# Designing a nanobody against the toxin RelE

The target is RelE, the toxin of a bacterial toxin–antitoxin, or addiction, module. The site combines a patch of β-strands with neighboring loops and helices.

Target sequence: MLEIKVEKSFQKDIQRDKKSGKYKDEEFDELKSIIQKLQNNEEIDKKYKRHPLKGTMLELESIHIKNDWLLIFAIEGTFLTLIMLGKHTQVYKKYK

Starting nanobody: QVQLVESGGGLVQAGGSLRLSCAASGFTVSDGVMAWYRQAPGKEREWVAAILGDSSYTKYADSVKGRFTISRDNAKNTVYLQMNSLKPEDTAVYYCYVLLDGEYWGQGTQVTVSA

Predicted complex (target, then binder):
């Protein structure tokens, strides 16, 4: 079971999205479920479009919780690092 | 126009330290993935370290872990490579790199570590 690290950027992103009123409790439960599966090295349903962010040396991955709500994370050794969360425009301008 | 300008290279004795700077223009360093590469004579260019633009998330090549630190100063739009405990095998031209909508490279700065 991976040890979770949370970047300050992810902490800010999740607070922003919780306060926005855009996402329901069920959607945050879905996010939590995805994180737990990643932590336990379980298969992620293909509908979430898990894929690497190509061209970076950071070995980052993306998961679409919704069509326009993305989790950016990294798995290194025994750690799962939560890096960013948000819409394409909030996260992808750095990786387009 | 994206430009990357490295500075801070030079001659240093083994065990010494240097700090490289990469001044960026034409983009904001927090918008991209910034990295350092190096190329020793007769060898292929190799990745050294990378930093995610708007977080503290970094990654290092095994050969430099614990000795090198990548960082950024957003106010100066500059990325740094602090190199400690330098060894002769660290001798190379060091290149600043950014991944944005494509790959961009600086001109390089020479680091020479003498025994």
């Amino acid at each position: 079971m991976l040890e979770i690290k949370v970047e300050k950027s992810f902490q800010k992103d999740i607070q922003r999205d919780k306060k926005s009123g855009k996402y329901k409790d069920e959607e945050f439960d879905e996010l939590k479920s995805i994180i737990q599966k990643l932590q336990n090295n379980e298969e992620i349903d293909k509908k979430y479009k898990r894929h690497p962010l190509k061209g970076t040396m950071l070995e980052l991955e993306s998961i679409h919780i919704k069509n326009d709500w993305l989790l950016i994370f990294a798995i290194e050794g025994t750690f799962l690092t939560l890096i960013m969360l948000g819409k394409h425009t909030q996260v992808y301008k750095k990786y387009k | 126009q994206v430009q990357l300008v490295e500075s801070g290279g030079g001659l240093v004795q083994a065990g010494g330290s240097l700090r490289l700077s990469c001044a960026a223009s034409g983009f904001t360093v927090s918008d991209g993935v910034m990295a350092w590469y190096r190329q020793a004579p007769g060898k292929e260019r190799e990745w050294v370290a990378a930093i995610l633009g708007d977080s503290s998330y970094t990654k290092y090549a095994d050969s430099v872990k614990g000795r090198f630190t990548i960082s950024r100063d957003n106010a100066k739009n500059t990325v740094y490579l602090q190199m400690n405990s330098l060894k002769p095998e660290d001798t190379a031209v060091y290149y600043c790199y950014v991944l944005l909508d494509g790959e961009y490279w600086g001109q390089g700065t020479q680091v020479t570590v003498s025994a």

Numbering is sequential along each chain and follows no antibody scheme. All complexes are modeled, and all binding outcomes are predictions rather than measurements. Each design edits the best binder so far, called the parent.

## 1. Positions 26 and 52

This binder, carrying Gly26 to Ser and Leu52 to Glu, is predicted to underperform the parent. Gly26 in CDR1 has no steady contact, while Leu52 in CDR2 rests against target Leu58 and Tyr95. The variant has no reliable pose, so neither edit can be singled out.

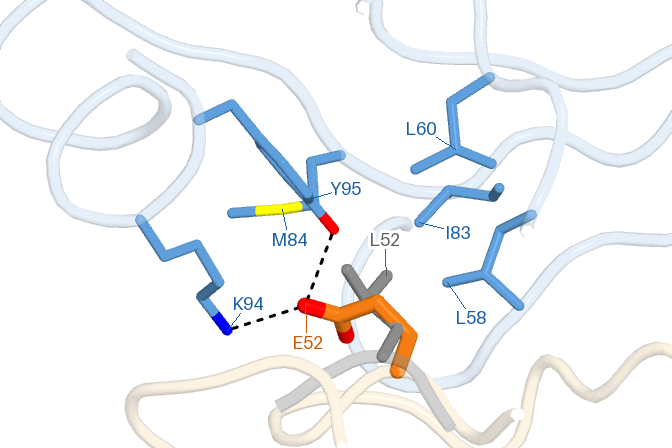
Leu52 to Glu near target Leu58 and Tyr95, with the old side chain gray, the new one orange and target residues blue. Only one of the repeated predictions is pictured each time, with dashes for its possible hydrogen bonds; a bond that most other predictions lack is treated as absent in the text.

## 2. Positions 30, 52 and 54

The variant with Ser30 to Asp, Leu52 to Glu and Asp54 to Arg is the stronger predicted binder. Arg54 in CDR2 trades a salt bridge with target Lys94 for one with Asp13 and packs against Met84, although it approaches the like-charged Arg16. Glu52 still touches target Leu58 and hydrogen-bonds to Tyr95, so glutamate is tolerable here in this combination.

Asp30 in CDR1 makes no steady contact, and framework Lys65 gains a salt bridge with target Glu76. All three edits pass into the new parent.

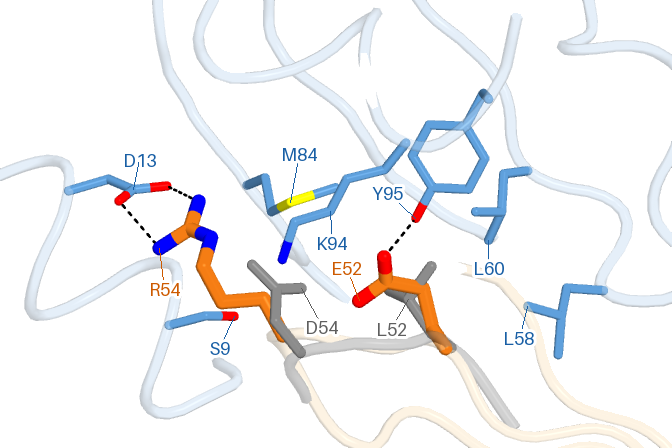
Leu52 to Glu and Asp54 to Arg near target Asp13, Leu58, Met84 and Tyr95.

## 3. Positions 55 and 58

With Ser55 to Tyr and Thr58 to Leu, the binder loses much predicted affinity. In the parent's CDR2, Ser55 grazes target Glu7, Ser9 and Ile83, and Thr58 grazes target Leu58. No dependable pose emerges, perhaps because tyrosine needs more room than serine leaves.

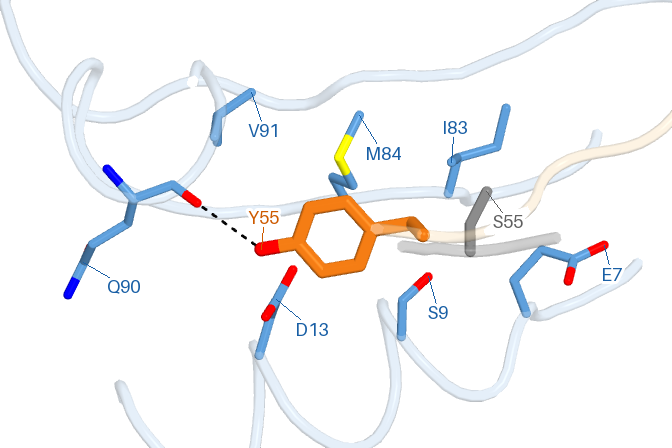
Ser55 to Tyr near target Glu7, Ser9 and Ile83.

## 4. Positions 57 and 99

Carrying Tyr57 to Glu and Leu99 to Ile, the binder is predicted to fall far below the parent. Tyr57 in CDR2 covers target Leu58, Leu60, Ala74, Thr81 and Ile83 and hydrogen-bonds to Glu76, while Leu99 in CDR3 touches target Gly55. The variant's pose is uncertain, but a carboxylate plausibly suits neither that largely nonpolar patch nor the acid beside it.

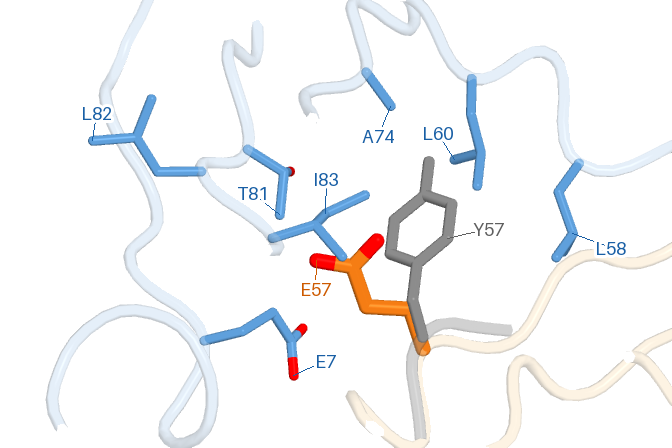
Tyr57 to Glu, laid onto the parent's pose, near target Leu58, Leu60 and Ile83.

## 5. Positions 33 and 52

The Val33 to Leu, Glu52 to Val variant is the weaker binder in the model. In CDR1, Val33 packs against target Thr56, Leu58 and Tyr95, whereas Leu33 meets Met57 instead. Val52 only skims the nearby nonpolar residues and cannot hydrogen-bond to target Tyr95. Poorer fit at either position could explain the loss.

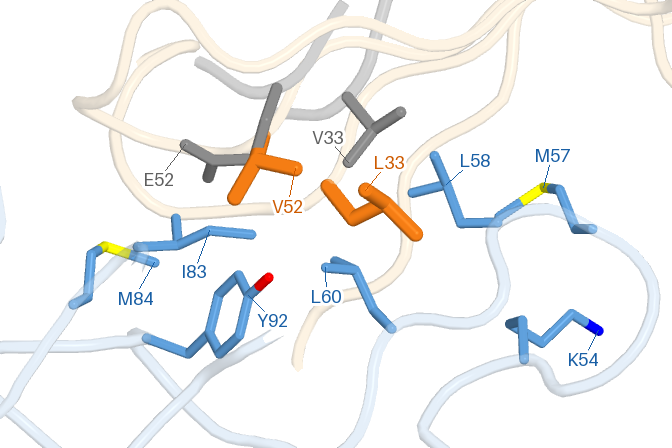
Glu52 to Val and Val33 to Leu near target Met57, Leu58 and Leu60.

## 6. Positions 53 and 54

Gly53 to Gln with Arg54 to Leu sharply lowers predicted affinity, and the binder cannot be placed reliably. Leucine lacks the charge that pairs Arg54 with target Asp13. Gly53 has no steady contact, but glycine permits unusual backbone angles that CDR2 may need.

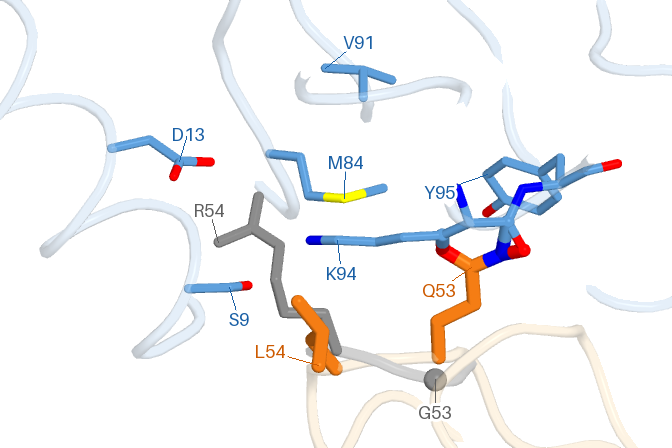
Arg54 to Leu and Gly53 to Gln near target Asp13, Met84 and Lys94.

## 7. Positions 53, 54 and 55

This binder, carrying Gly53 to Asp, Arg54 to Gln and Ser55 to Asn, is predicted to underperform the parent badly. No convincing pose is found. Glutamine is polar but cannot form a salt bridge with target Asp13, and enlarging both neighbors may also disturb the loop.

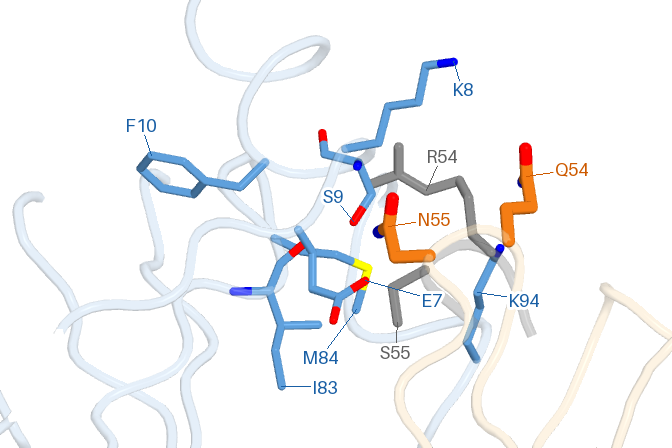
Arg54 to Gln and Ser55 to Asn, laid onto the parent's pose, near target Glu7, Ser9 and Met84.

## 8. Positions 32 and 99

The Gly32 to Glu, Leu99 to Tyr variant is expected to bind more weakly. Glu32 in CDR1, like the glycine, only brushes target Lys94. Tyr99 loses leucine's contact with target Gly55, and binder Val33 slips off Tyr95. The larger side chains apparently loosen the fit.

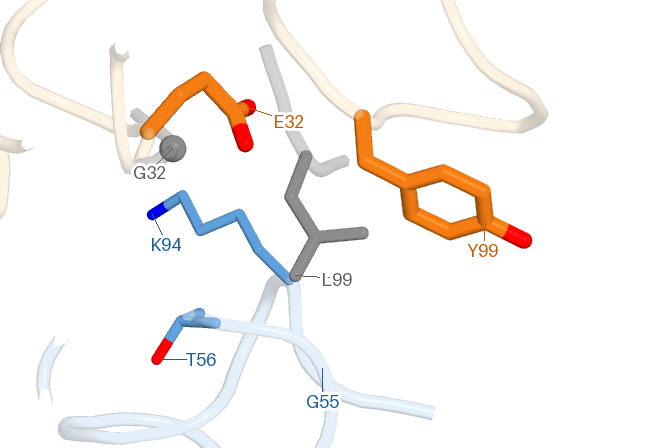
Leu99 to Tyr and Gly32 to Glu near target Gly55, Thr56 and Lys94.

## 9. Positions 54, 55 and 58

With Arg54 to Phe, Ser55 to Leu and Thr58 to Ala, predicted affinity drops steeply and the pose is unresolved. Nonpolar side chains might seem suited to target Ile83 and Met84, but they offer nothing to the nearby Asp13 and may crowd the surface.

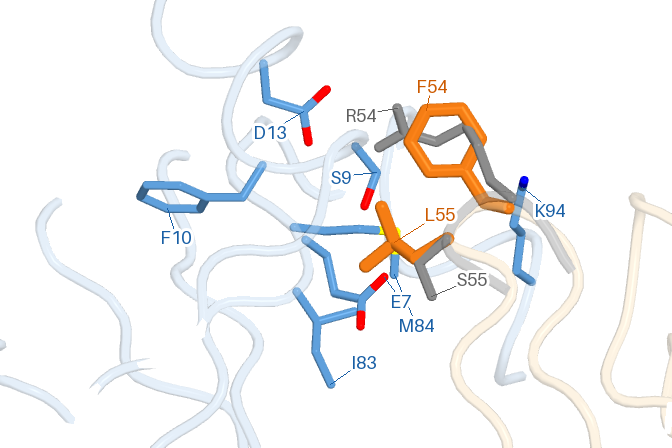
Arg54 to Phe and Ser55 to Leu, laid onto the parent's pose, near target Asp13, Ile83 and Met84.

## 10. Positions 30, 54 and 55

Carrying Asp30 to Ser, Arg54 to Lys and Ser55 to Asn, the binder is predicted to trail the parent by a wide margin. Ser30 brushes target Lys94, and Asn55 packs against Glu7 and hydrogen-bonds to Ser9. Lys54 keeps target Met84 but misses Asp13, and binder Lys65 loses its salt bridge to Glu76. Positive charge alone seems insufficient at position 54, where arginine's longer reach may matter.

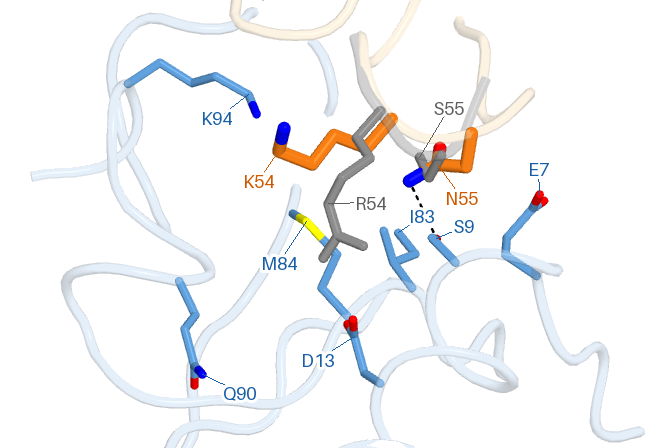
Arg54 to Lys and Ser55 to Asn near target Glu7, Ser9, Asp13 and Met84.

## 11. Positions 53, 57 and 99

The Gly53 to Trp, Tyr57 to Glu and Leu99 to Gln variant is a far weaker predicted binder, without a credible pose. As in design 4, removing the ring from the target's nonpolar patch is a likely cause, though tryptophan could also distort CDR2.

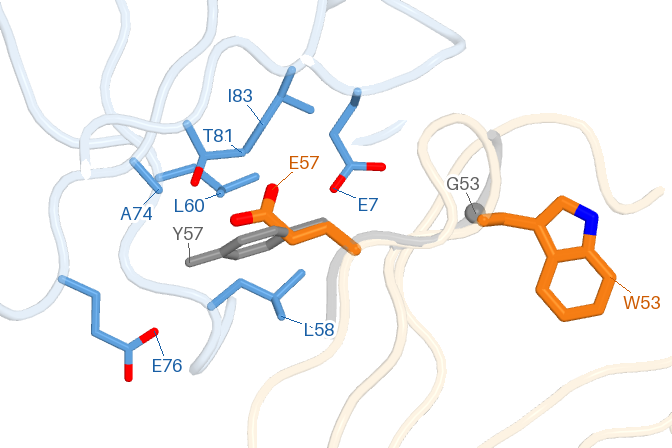
Tyr57 to Glu and Gly53 to Trp, laid onto the parent's pose, near target Leu58, Glu76 and Ile83.

## 12. Positions 52 and 54

With Glu52 to Leu and Arg54 to Ser, the binder loses predicted affinity. Leu52 packs against target Leu58, Leu60 and Tyr95, Ser54 touches Lys94, and binder Ser56 regains a hydrogen bond to Glu7. These gains apparently do not repay the lost bonds to target Asp13 and Tyr95.

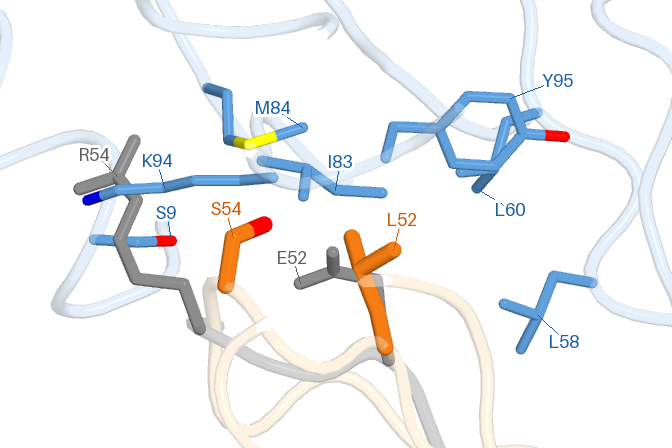
Glu52 to Leu and Arg54 to Ser near target Leu58, Leu60, Lys94 and Tyr95.

## 13. Positions 52 and 100

This binder, carrying Glu52 to Phe and Leu100 to Ala, is predicted to do far worse than the parent. Its placement is uncertain. Leu100 in CDR3 has only a glancing contact with target Lys96 to lose, so suspicion falls on the phenylalanine, which may be too bulky beside target Leu58 and Tyr95.

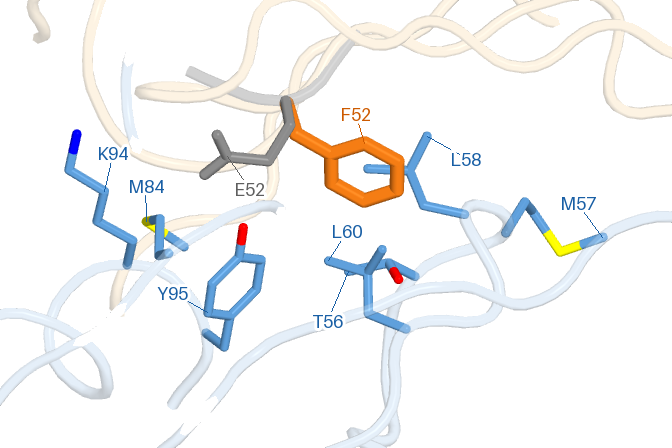
Glu52 to Phe, laid onto the parent's pose, near target Leu58, Leu60 and Tyr95.

## 14. Positions 56 and 99

The Ser56 to Gly, Leu99 to Thr variant is the stronger binder in the model. Where leucine merely packs, Thr99 hydrogen-bonds to the backbone of target Gly55, a plausible benefit of a short polar side chain. Position 56 in CDR2 has no steady contact before or after, so any contribution is probably indirect. Binder Lys65 loses its salt bridge to target Glu76. Both edits enter the parent.

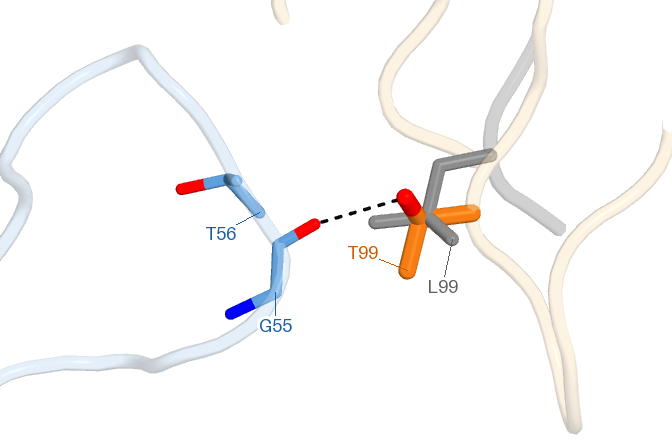
Leu99 to Thr near target Gly55 and Thr56.

## 15. Positions 59 and 101

Lys59 to Ala with Asp101 to Glu lowers predicted affinity. Lys59 in CDR2 lies against target Leu58 and forms a salt bridge with Glu59, whereas alanine only grazes Leu58. Position 101 in CDR3 merely shifts a faint contact from target Lys94 to Tyr95, making the lost lysine the likelier cause.

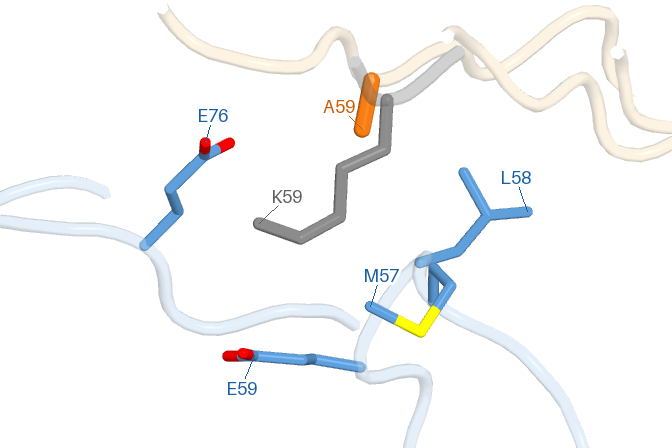
Lys59 to Ala near target Leu58, Glu59 and Glu76.

## 16. Positions 55 and 57

Carrying Ser55 to Leu and Tyr57 to Phe, the binder is predicted to underperform the parent greatly, and no trustworthy pose results. Phenylalanine keeps the ring, and in this parent Tyr57 shows no hydrogen bond to lose. Crowding near target Ile83 and Met84 is more plausible, since every design enlarging Ser55 fares much worse, though always alongside other edits.

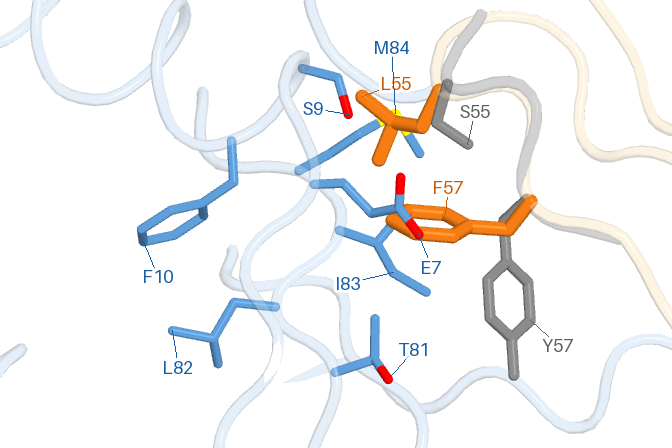
Tyr57 to Phe and Ser55 to Leu, laid onto the parent's pose, near target Thr81, Ile83 and Met84.

## 17. Positions 31 and 33

The Asp31 to Glu, Val33 to Asp variant is the stronger predicted binder. In CDR1, Asp31 only brushes target Lys93, whereas the longer Glu31 packs against Tyr95. Asp33 gives up target Thr56, keeps Leu58 and forms a salt bridge with Lys93, suggesting that this basic loop welcomes a well-placed acid. Binder Lys65 regains target Glu76, while Glu52 loses a contact with Met84. Both edits are kept.

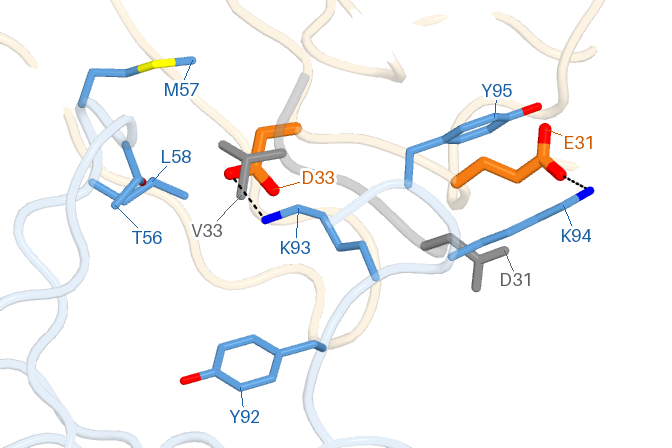
Val33 to Asp and Asp31 to Glu near target Leu58, Lys93 and Tyr95.

## What the target wants

Design 17 is the best overall, predicted to bind far better than the start, with moderate confidence in its interface. It carries Asp30, Glu31, Asp33, Glu52, Arg54, Gly56 and Thr99.

Final nanobody: QVQLVESGGGLVQAGGSLRLSCAASGFTVDEGDMAWYRQAPGKEREWVAAIEGRSGYTKYADSVKGRFTISRDNAKNTVYLQMNSLKPEDTAVYYCYVTLDGEYWGQGTQVTVSA

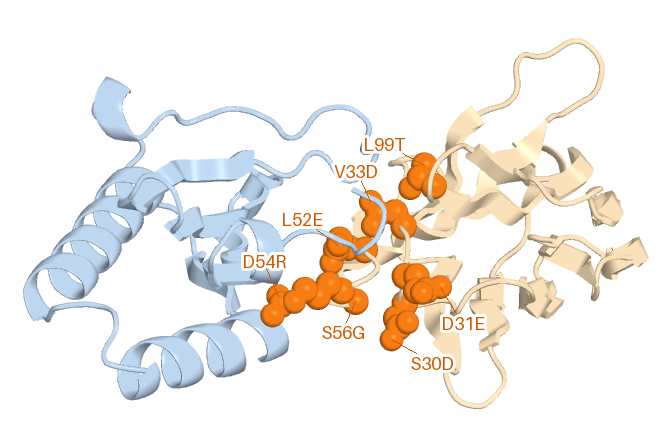
The final complex, with the target pale blue, the binder pale orange and side chains that differ from the start as orange spheres.

The predictions favor a nonpolar center surrounded by matched charges, although no edit is tested alone. Binder Tyr57 covers the patch around target Leu58, Leu60 and Ile83. Ala50 and Glu52 also pack against target Leu58, and framework Trp47 against Met57.

Around this center, the models favor arginine at 54 for target Asp13 and Met84, lysines at 59 and 65 for Glu59 and Glu76, and aspartate at 33 for Lys93. Binder Glu31 and Leu100 pack against target Tyr95. Threonine is favored at 99, though its hydrogen bond is not evident in the final model.

The predictions argue for keeping Gly53 and Ser55 small, and against an acid at 57, a ring at 52 or 99, and replacing Arg54 or Lys59.